The target is a DUF488 family protein from Gimesia.

Target sequence: MSNIEKWIEPIRDKTPMTNYRFHVCSVHIDDLVTHETDSVVWCDSYVPPGNLRNELWWLPGLNPNRELQEWFSHHPELWYEFRRRYRCQLISQVSLCEQLRSLACQGLLILVYQSGSANQNLATVIEDQLIHLECQHRWSAGLMIGGHTFPVRSEIIALGGLWYTKHKTWMMPDKQSWRYIVDLLPGDF

Starting minibinder sequence: MKLVEAEPMNWRQFRRLRWAIRRYDATLRITDDGDLIYRLTLNDGRKVEIRVEFPDPDEATVYLYEE

Predicted complex (target, then binder):
């Protein structure tokens, strides 16, 4: 958890409605505040705590297979190789990952982890895969922003733009937001 | 307003910060310099401003100010 995040503390029972298209974040179980309106997915190889089972989705199909889990237990320092192999398994889970992407497009999707560090856990790999899938959908719809985006990056972000790492481009959520950004871009620069 | 904290954030950290901010009825505006400004009132009534700069597509620099 960042210092700024700690400073503002999560204090309210209610999560405000948001108009962002595609909302996903990864949260450690110790930082999770349960809300009835959130879509909460357990993203850990261990069984979720019993007091949370009615408040979250547990989807064992998202877990690394037994062989990969066993391999990583003997090679915990090899995170990037584990991530690479695990991402390959997630790619094969097309239907499940597309359901999660759809949930993230309809509201807030929270991916909860217990094991690992803030940047190296199962939830972070799933989050990255869902962002990749959303970017693929936007790319297929022609919603990429080309050219010099530096002057308009805040507008892109405020309108729900996603950074597509594969193509190093911004991906807008719809044609209206895409057109708005295009109209803000410098002409020949 | 007084600067309380400043830190760099990657996109994952920034998405988490936005999740925390959404718990407040915050306002958002964009400055002439292209920065994001969130304004919110904490549960104890203190008013804070969170300013976000984007020096790089992969990185934000986030500033917390207290009124």
């Amino acid at each position: 958890m960042s210092n700024i995040e700690k400073w503002i503390e999560p204090i309210r029972d209610k999560t405000p409605m948001t108009n962002y298209r595609f909302h996903v974040c990864s949260v450690h179980i110790d930082d999770l505040v349960t809300h009835e309106t959130d879509s909460v997915v357990w993203c850990d190889s261990y069984v979720p705590p019993g007091n949370l089972r009615n408040e979250l989705w547990w989807l064992p199909g998202l877990n690394p297979n037994r062989e990969l889990q066993e391999w990583f237990s003997h090679h915990p320092e090899l995170w990037y190789e584990f991530r690479r192999r695990y991402r390959c398994q997630l790619i094969s889970q097309v239907s499940l990952c597309e359901q999660l992407r759809s949930l993230a497009c309809q509201g807030l999707l929270i991916l909860v982890y217990q094991s690992g560090s803030a940047n190296q856990n199962l939830a972070t790999v799933i989050e990255d895969q869902l962002i990749h899938l959303e970017c693929q959908h936007r790319w297929s719809a022609g919603l990429m922003i080309g050219g010099h985006t530096f002057p308009v990056r805040s507008e892109i972000i405020a309108l729900g733009g996603l950074w597509y790492t594969k193509h190093k481009t911004w991906m807008m959520p719809d044609k209206q937001s895409w057109r708005y950004i295009v109209d803000l871009l410098p002409g020949d620069f | 307003m007084k600067l309380v904290e400043a830190e760099p954030m990657n996109w994952r950290q920034f998405r988490r910060l936005r999740w925390a901010i959404r718990r407040y009825d915050a306002t958002l505006r964009i400055t002439d310099d292209g920065d994001l400004i969130y304004r919110l009132t904490l549960n104890d009534g203190r008013k804070v401003e969170i300013r976000v700069e984007f020096p790089d597509p992969d990185e934000a620099t986030v500033y917390l100010y207290e009124e």

All structures and binding effects here are computed rather than measured, so they may be mistaken.

## Round 1: Trp11 and Leu64

The binder's helix residue Trp11 rests on target Ile157 and Trp170, and its strand residue Leu64 on target Ile4 and Trp7. What happens with Trp11 to Phe and Leu64 to Ile?

Prediction: Binding is essentially unchanged, so the starting design remains the incumbent, the design to beat. Phe11 keeps only target Ile157, while Ile64 keeps both partners, suggesting that the Trp170 contact from position 11 is dispensable.

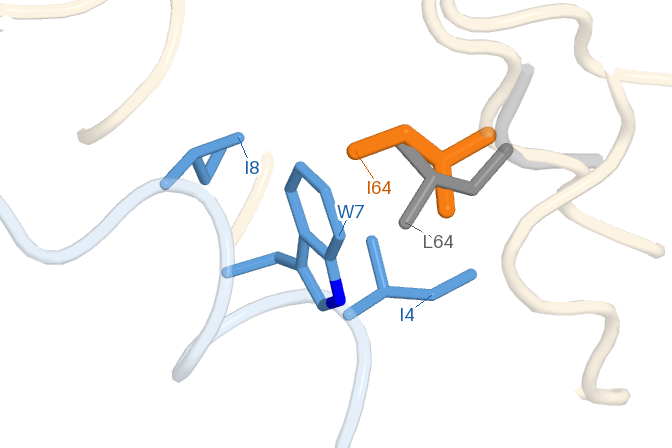
Leu64 to Ile beside target Ile4, Trp7 and Ile8, with the old side chain gray, the new one orange and target residues blue. In every panel, a dashed line is a polar contact in that particular model; the discussion ignores those that don't recur across predictions.

## Round 2: Arg15

On the binder's helix, Arg15 forms a salt bridge with target Glu127 and touches Ile131. How does Arg15 to Leu fare?

Prediction: The calculation disfavors it and cannot place the binder reliably. Leucine could suit a greasy neighbor, but the missing positive charge probably matters more.

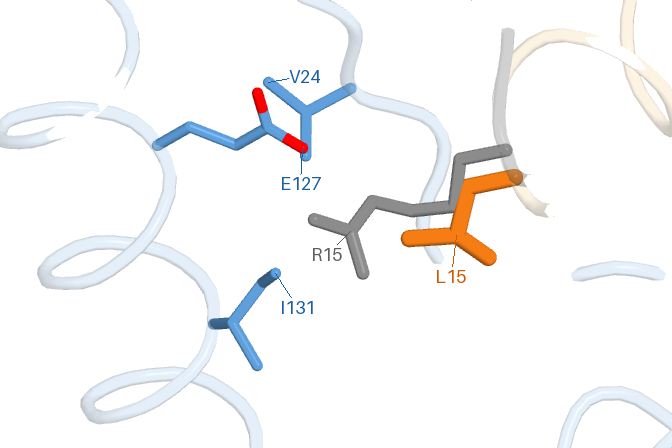
Arg15 to Leu near target Glu127 and Ile131.

## Round 3: Arg15 and Asn43

Binder Arg15 pairs with target Glu127, while the loop residue Asn43 hydrogen-bonds to the backbone of target Ile11. What follows from Arg15 to Val with Asn43 to Ser?

Prediction: This pair is predicted to bind worse, with no dependable bound structure. Removing the salt bridge is again a plausible cause, though the shorter serine may contribute.

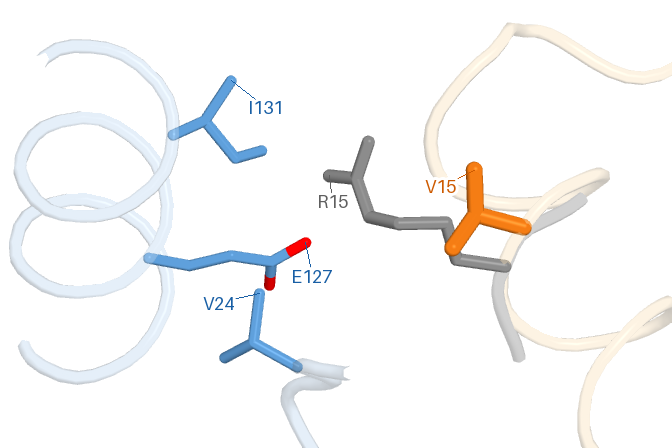
Arg15 to Val near target Glu127 and Ile131.

## Round 4: Ile30 and Asn43

Ile30, on the binder's second strand, lies against target Ser154 and Glu155, and binder Asn43 meets target Ile11. What do Ile30 to His and Asn43 to Trp do?

Prediction: They are predicted to impair binding, and the binder's placement becomes uncertain. Either ring might fit poorly where a smaller side chain sat.

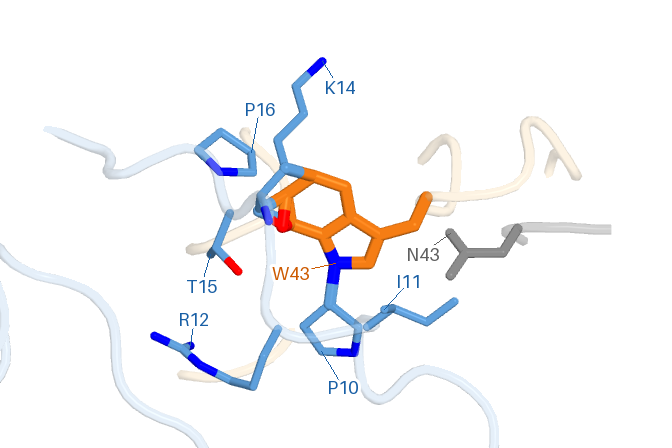
Asn43 to Trp beside target Pro10, Ile11 and Pro16.

## Round 5: Trp19 and Arg22

Along the binder's helix, Trp19 touches target Leu108 and Arg22 touches target Tyr20. How do Trp19 to Leu and Arg22 to Phe compare with the incumbent?

Prediction: They come out about level and are not kept. Leu19 now meets target Ile110 and Phe22 meets target Cys25, perhaps exchanging one set of contacts for another of similar worth.

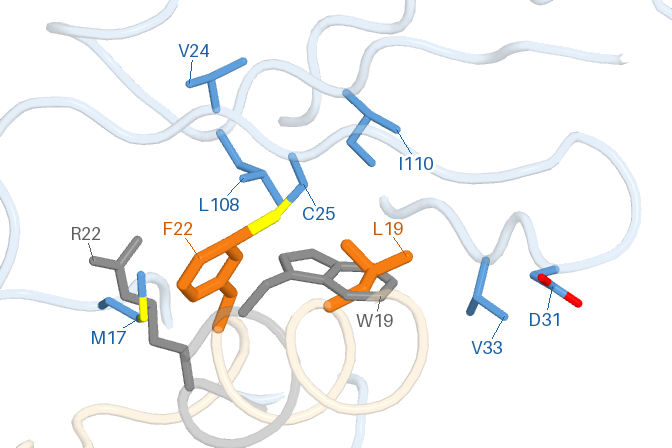
Trp19 to Leu and Arg22 to Phe near target Cys25, Leu108 and Ile110.

## Round 6: Val4 and Glu7

In the binder's first strand, Val4 touches target Trp7, and Glu7 hydrogen-bonds to the backbone of target Asn3 and Ile4. What comes of Val4 to Phe and Glu7 to Tyr?

Prediction: The design is predicted to bind worse, and its docking is unclear. Tyrosine probably cannot reproduce the carboxylate's hold on the backbone, although the added bulk at position 4 could also interfere.

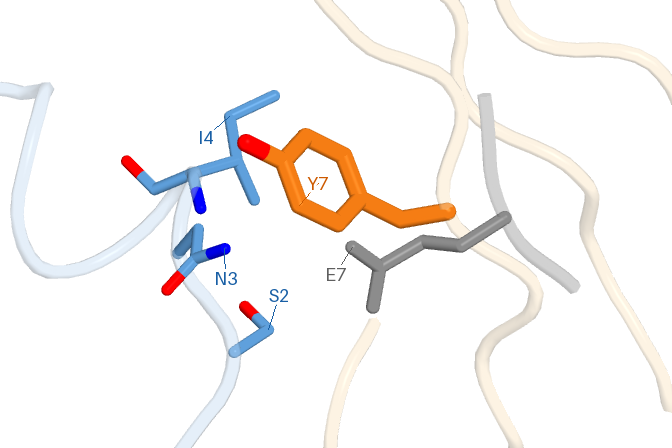
Glu7 to Tyr beside target Ser2, Asn3 and Ile4.

## Round 7: Arg12 and Asn43

The binder's helix residue Arg12 makes salt bridges with target Glu127 and Asp128, while its Asn43 bonds to target Ile11. What is the effect of Arg12 to Pro with Asn43 to Leu?

Prediction: The calculation disfavors the pair and yields no trustworthy complex. Proline removes the charge and may distort the helix, while leucine's side chain cannot hydrogen-bond. Either could be responsible.

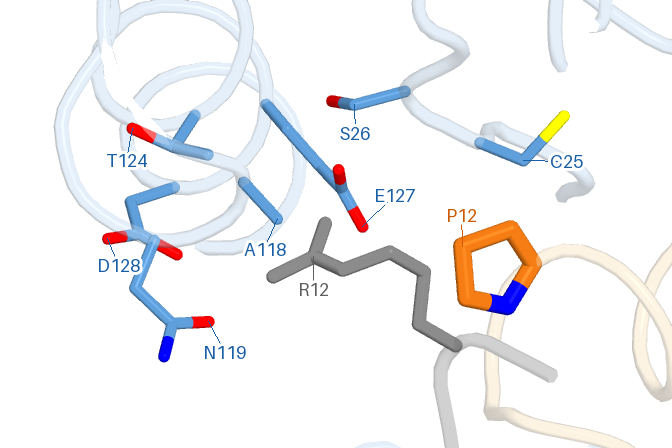
Arg12 to Pro near target Thr124, Glu127 and Asp128.

## Round 8: Trp11 and Ala20

On the binder's helix, Trp11 contacts target Ile157 and Trp170, while Ala20 only grazes target Glu5 and Ile8. What happens with Trp11 to Ile and Ala20 to Lys?

Prediction: This design is predicted to bind far better and becomes the incumbent. Lys20 forms a salt bridge with target Glu5, while Ile11 has no consistent partner. The new charge pair is an appealing explanation, but neither substitution is tested alone.

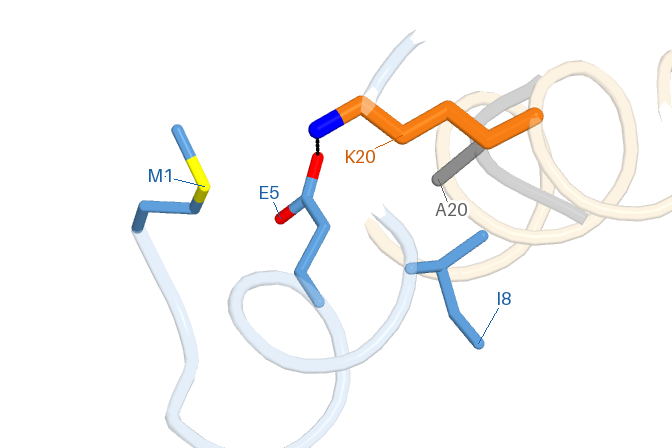
Ala20 to Lys beside target Met1, Glu5 and Ile8.

## Round 9: Trp19

The binder's helix still presents Trp19 to target Leu108. How does Trp19 to Phe fare?

Prediction: Computed binding hardly moves, and the incumbent stays. Phe19 touches target Met17 and Leu108, so a smaller ring seems to serve this hydrophobic patch equally well.

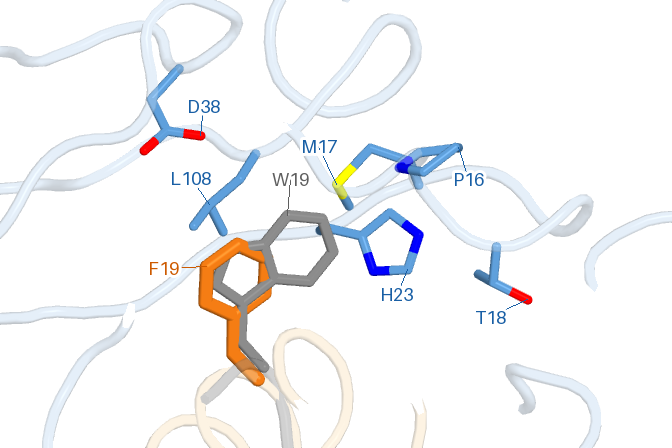
Trp19 to Phe near target Met17 and Leu108.

## Round 10: Leu17 and Phe54

The binder's helix residue Leu17 touches target Ile4, Glu5 and Ile8, and its loop residue Phe54 lies against target Arg153, Ser154 and Ile157. What do Leu17 to Val and Phe54 to Tyr do?

Prediction: Together they are predicted to impair binding. Val17 retains only target Glu5. Tyr54 preserves a backbone hydrogen bond to target Arg153 but rests only against Ile157. Thinner packing at both sites may explain the decline.

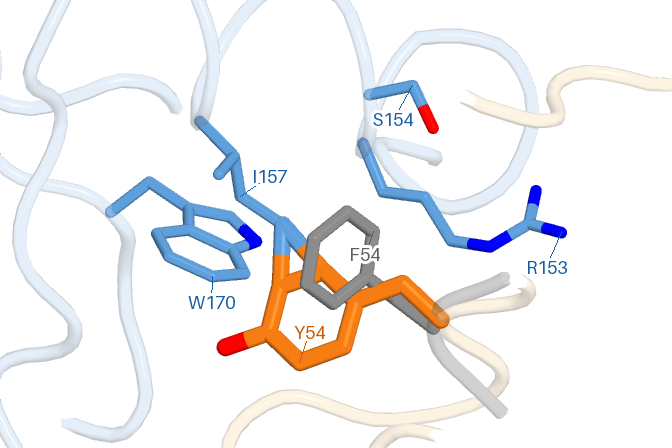
Phe54 to Tyr beside target Arg153, Ser154 and Ile157.

## Round 11: Asp35 and Phe54

Asp35, on the binder's third strand, skims target Ser154, part of the helix that binder Phe54 covers. What follows from Asp35 to Glu and Phe54 to Ser?

Prediction: The pair is disfavored by the calculation. Glu35 finds no lasting contact, and Ser54 only brushes target Arg153. Losing the aromatic surface is a likely cost, though the two effects cannot be separated.

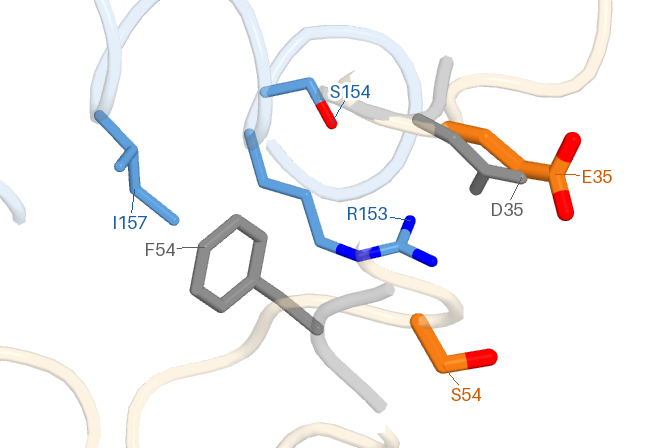
Phe54 to Ser and Asp35 to Glu near target Arg153, Ser154 and Ile157.

## Round 12: Glu5 and Asp35

The binder's own Glu5, on its first strand, hydrogen-bonds to target Asn3 and touches Ile4, while binder Asp35 skims target Ser154. What comes of Glu5 to Ser and Asp35 to His?

Prediction: They are predicted to improve binding, and both are carried forward. Ser5 touches only target Ile4, His35 remains peripheral, and binder Lys20 trades its salt bridge for a bond to the backbone of target Glu5. These contacts do not explain the gain, though shedding two negative charges might suit the target's acidic patches.

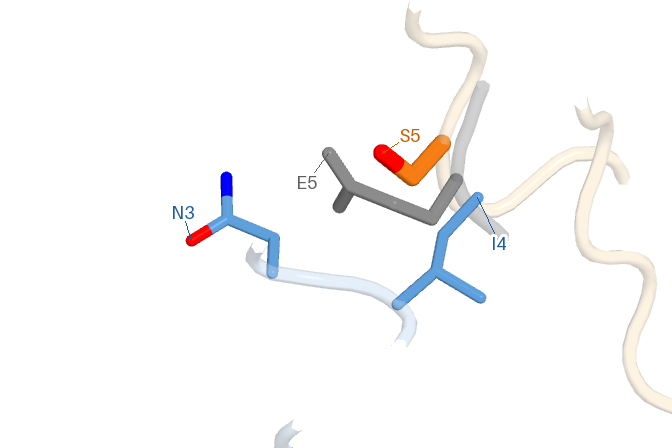
Binder Glu5 to Ser beside target Asn3 and Ile4.

## Round 13: Arg16 and Lys20

Two binder helix residues hold target Glu5: Arg16 by a salt bridge and Lys20 by a hydrogen bond to its backbone. What is the effect of Arg16 to Pro and Lys20 to Glu?

Prediction: The design is predicted to bind far worse, with no reliable arrangement on the target. Proline probably disrupts the middle of the helix, and glutamate may repel target Glu5.

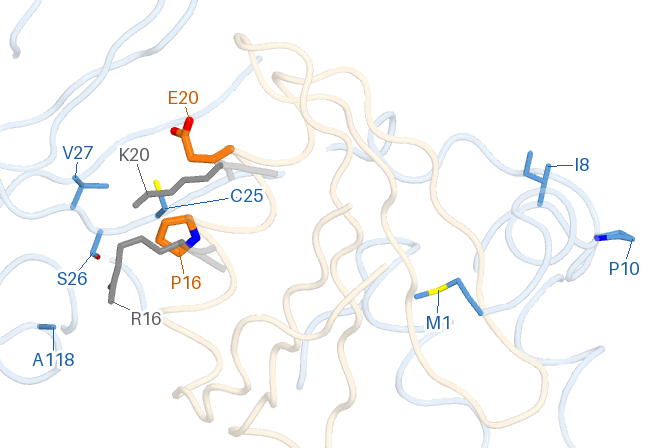
Arg16 to Pro and Lys20 to Glu near target Ile8, Cys25 and Ser26.

## Round 14: Lys20 and Arg23

Binder Lys20 contacts target Glu5 and Ile8, and Arg23, a helical turn along, touches target Ile11 and Asp13. How do Lys20 to Ala and Arg23 to Glu fare?

Prediction: The calculation disfavors them. Ala20 scarcely reaches target Ile8, and Glu23 shifts to target Arg12. The lost lysine hydrogen bond and a negative charge near target Asp13 could both contribute.

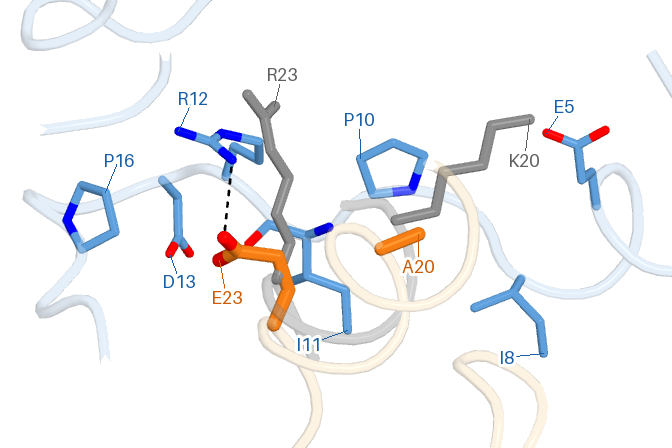
Arg23 to Glu and Lys20 to Ala near target Glu5, Ile8, Arg12 and Asp13.

## Round 15: Arg22 and Phe54

Binder Arg22 lies against target Met17 and Tyr20, and binder Phe54 against target Ser154 and Ile157. What happens with Arg22 to Phe and Phe54 to Trp?

Prediction: Worse binding is expected. Phe22 meets target Thr18, Tyr20 and His23, and Trp54 meets target Arg153 and Ile157, but binder Pro57 loses target Trp163. The larger ring may displace the loop, although the contacts give no clear cause.

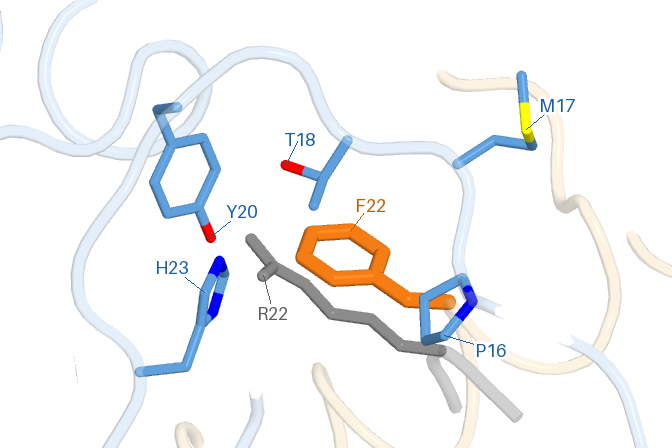
Arg22 to Phe beside target Met17, Thr18, Tyr20 and His23.

## Round 16: Phe14 and Tyr24

In the binder's helix, Phe14 grazes target Ile157, while Tyr24 touches target Ile8 and Ile11 and hydrogen-bonds to the backbone of Glu9. What do Phe14 to Tyr and Tyr24 to Phe do?

Prediction: The exchange is predicted to impair binding. Tyr14 stays marginal, and Phe24 loses the hydrogen bond and only skims target Ile8 and Pro16. The hydroxyl at position 24 may be what seats that ring.

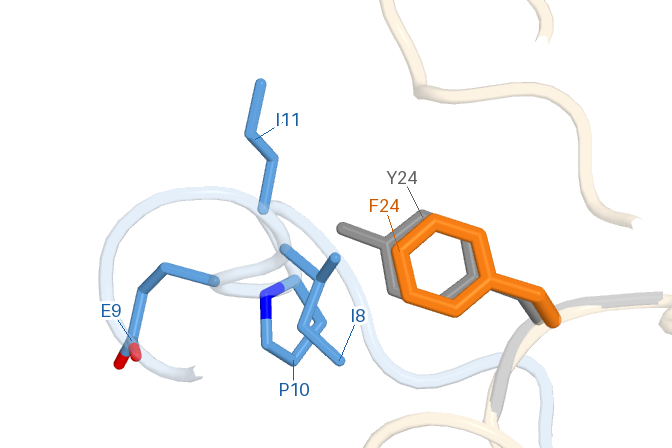
Tyr24 to Phe beside target Ile8, Glu9 and Ile11.

## Round 17: Arg46 and Pro57

Arg46, on the binder's fourth strand, touches target Trp7, and the loop residue Pro57 meets target Arg153, Trp163 and Trp170. What follows from Arg46 to Phe and Pro57 to Trp?

Prediction: The calculation has no real preference, so the incumbent stands. Trp57 lies against target Trp163, Thr165 and Trp170, while Phe46 makes no stable contact. A gain at one site may offset a loss at the other.

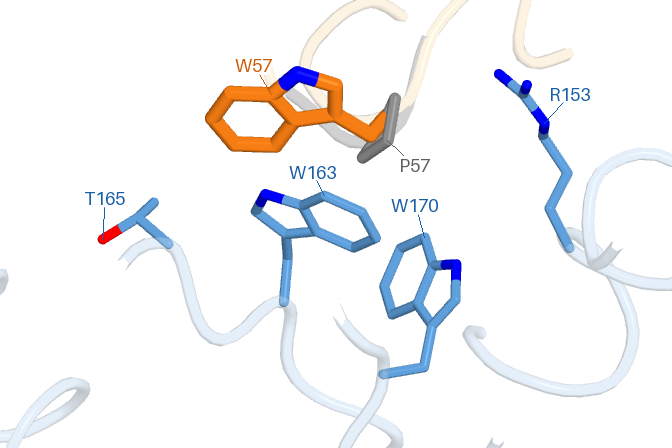
Pro57 to Trp near target Trp163, Thr165 and Trp170.

## Round 18: Trp19

In the incumbent's helix, Trp19 now touches target Pro10, Cys25, Val27 and Leu108. How does Trp19 to Leu fare alone?

Prediction: It is favored by the calculation and is kept. Leu19 sits against target Met17, Cys25 and Leu108, and binder Arg23 gains a hydrogen bond to target His35. A compact hydrophobic side chain may let its neighbors settle closer. The same substitution brings no gain in round 5, alongside Arg22 to Phe in the starting design, so its benefit appears to depend on context.

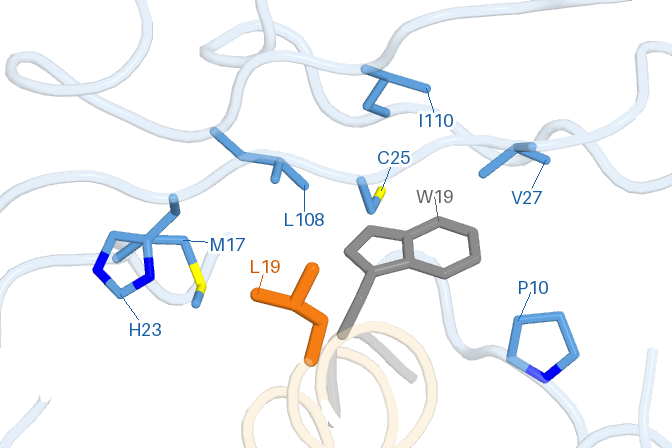
Trp19 to Leu near target Met17, Cys25 and Leu108.

## What this target wants

The best design overall carries Glu5 to Ser, Trp11 to Ile, Trp19 to Leu, Ala20 to Lys and Asp35 to His, and is predicted to bind far better than the start.

Final sequence: MKLVSAEPMNIRQFRRLRLKIRRYDATLRITDDGHLIYRLTLNDGRKVEIRVEFPDPDEATVYLYEE

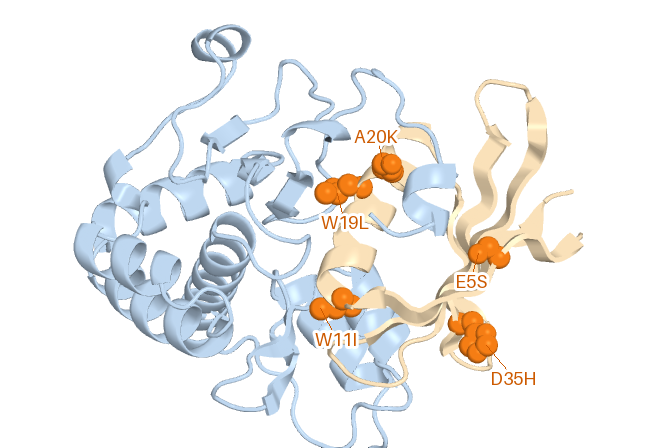
The final complex, with the target pale blue, the binder pale orange and side chains that differ from the start as orange spheres.

The predictions favor a positively charged binder helix facing the target's acidic residues. Binder Arg12 and Arg15 engage the target's Glu127 and Asp128 patch, Arg16 and Lys20 hold target Glu5, and Arg23 reaches target His35 and Asp38. On the same helix, they favor leucine at position 19 against target Met17, Cys25 and Leu108, the only gain traced to a single substitution. Position 11 does not appear to need a ring.

The target's Ile4, Trp7 and Ile8 are covered by the binder's hydrophobic Val4, Leu17, Ile50, Val62 and Leu64, while binder Glu7 and Tyr24 hydrogen-bond to the nearby backbone. Binder Ile30 and Phe54 cover the target helix around Ser154, and every design replacing either is disfavored, as is every design replacing Asn43. Serine and histidine are jointly preferred over acids at binder positions 5 and 35.

The predictions argue against prolines or acids on the helix's binding face, hydrophobic replacements for Arg15, and removing side chains that bond to the target's backbone. Most of these lessons come from paired substitutions, so they apply more firmly to the combinations than to any one residue.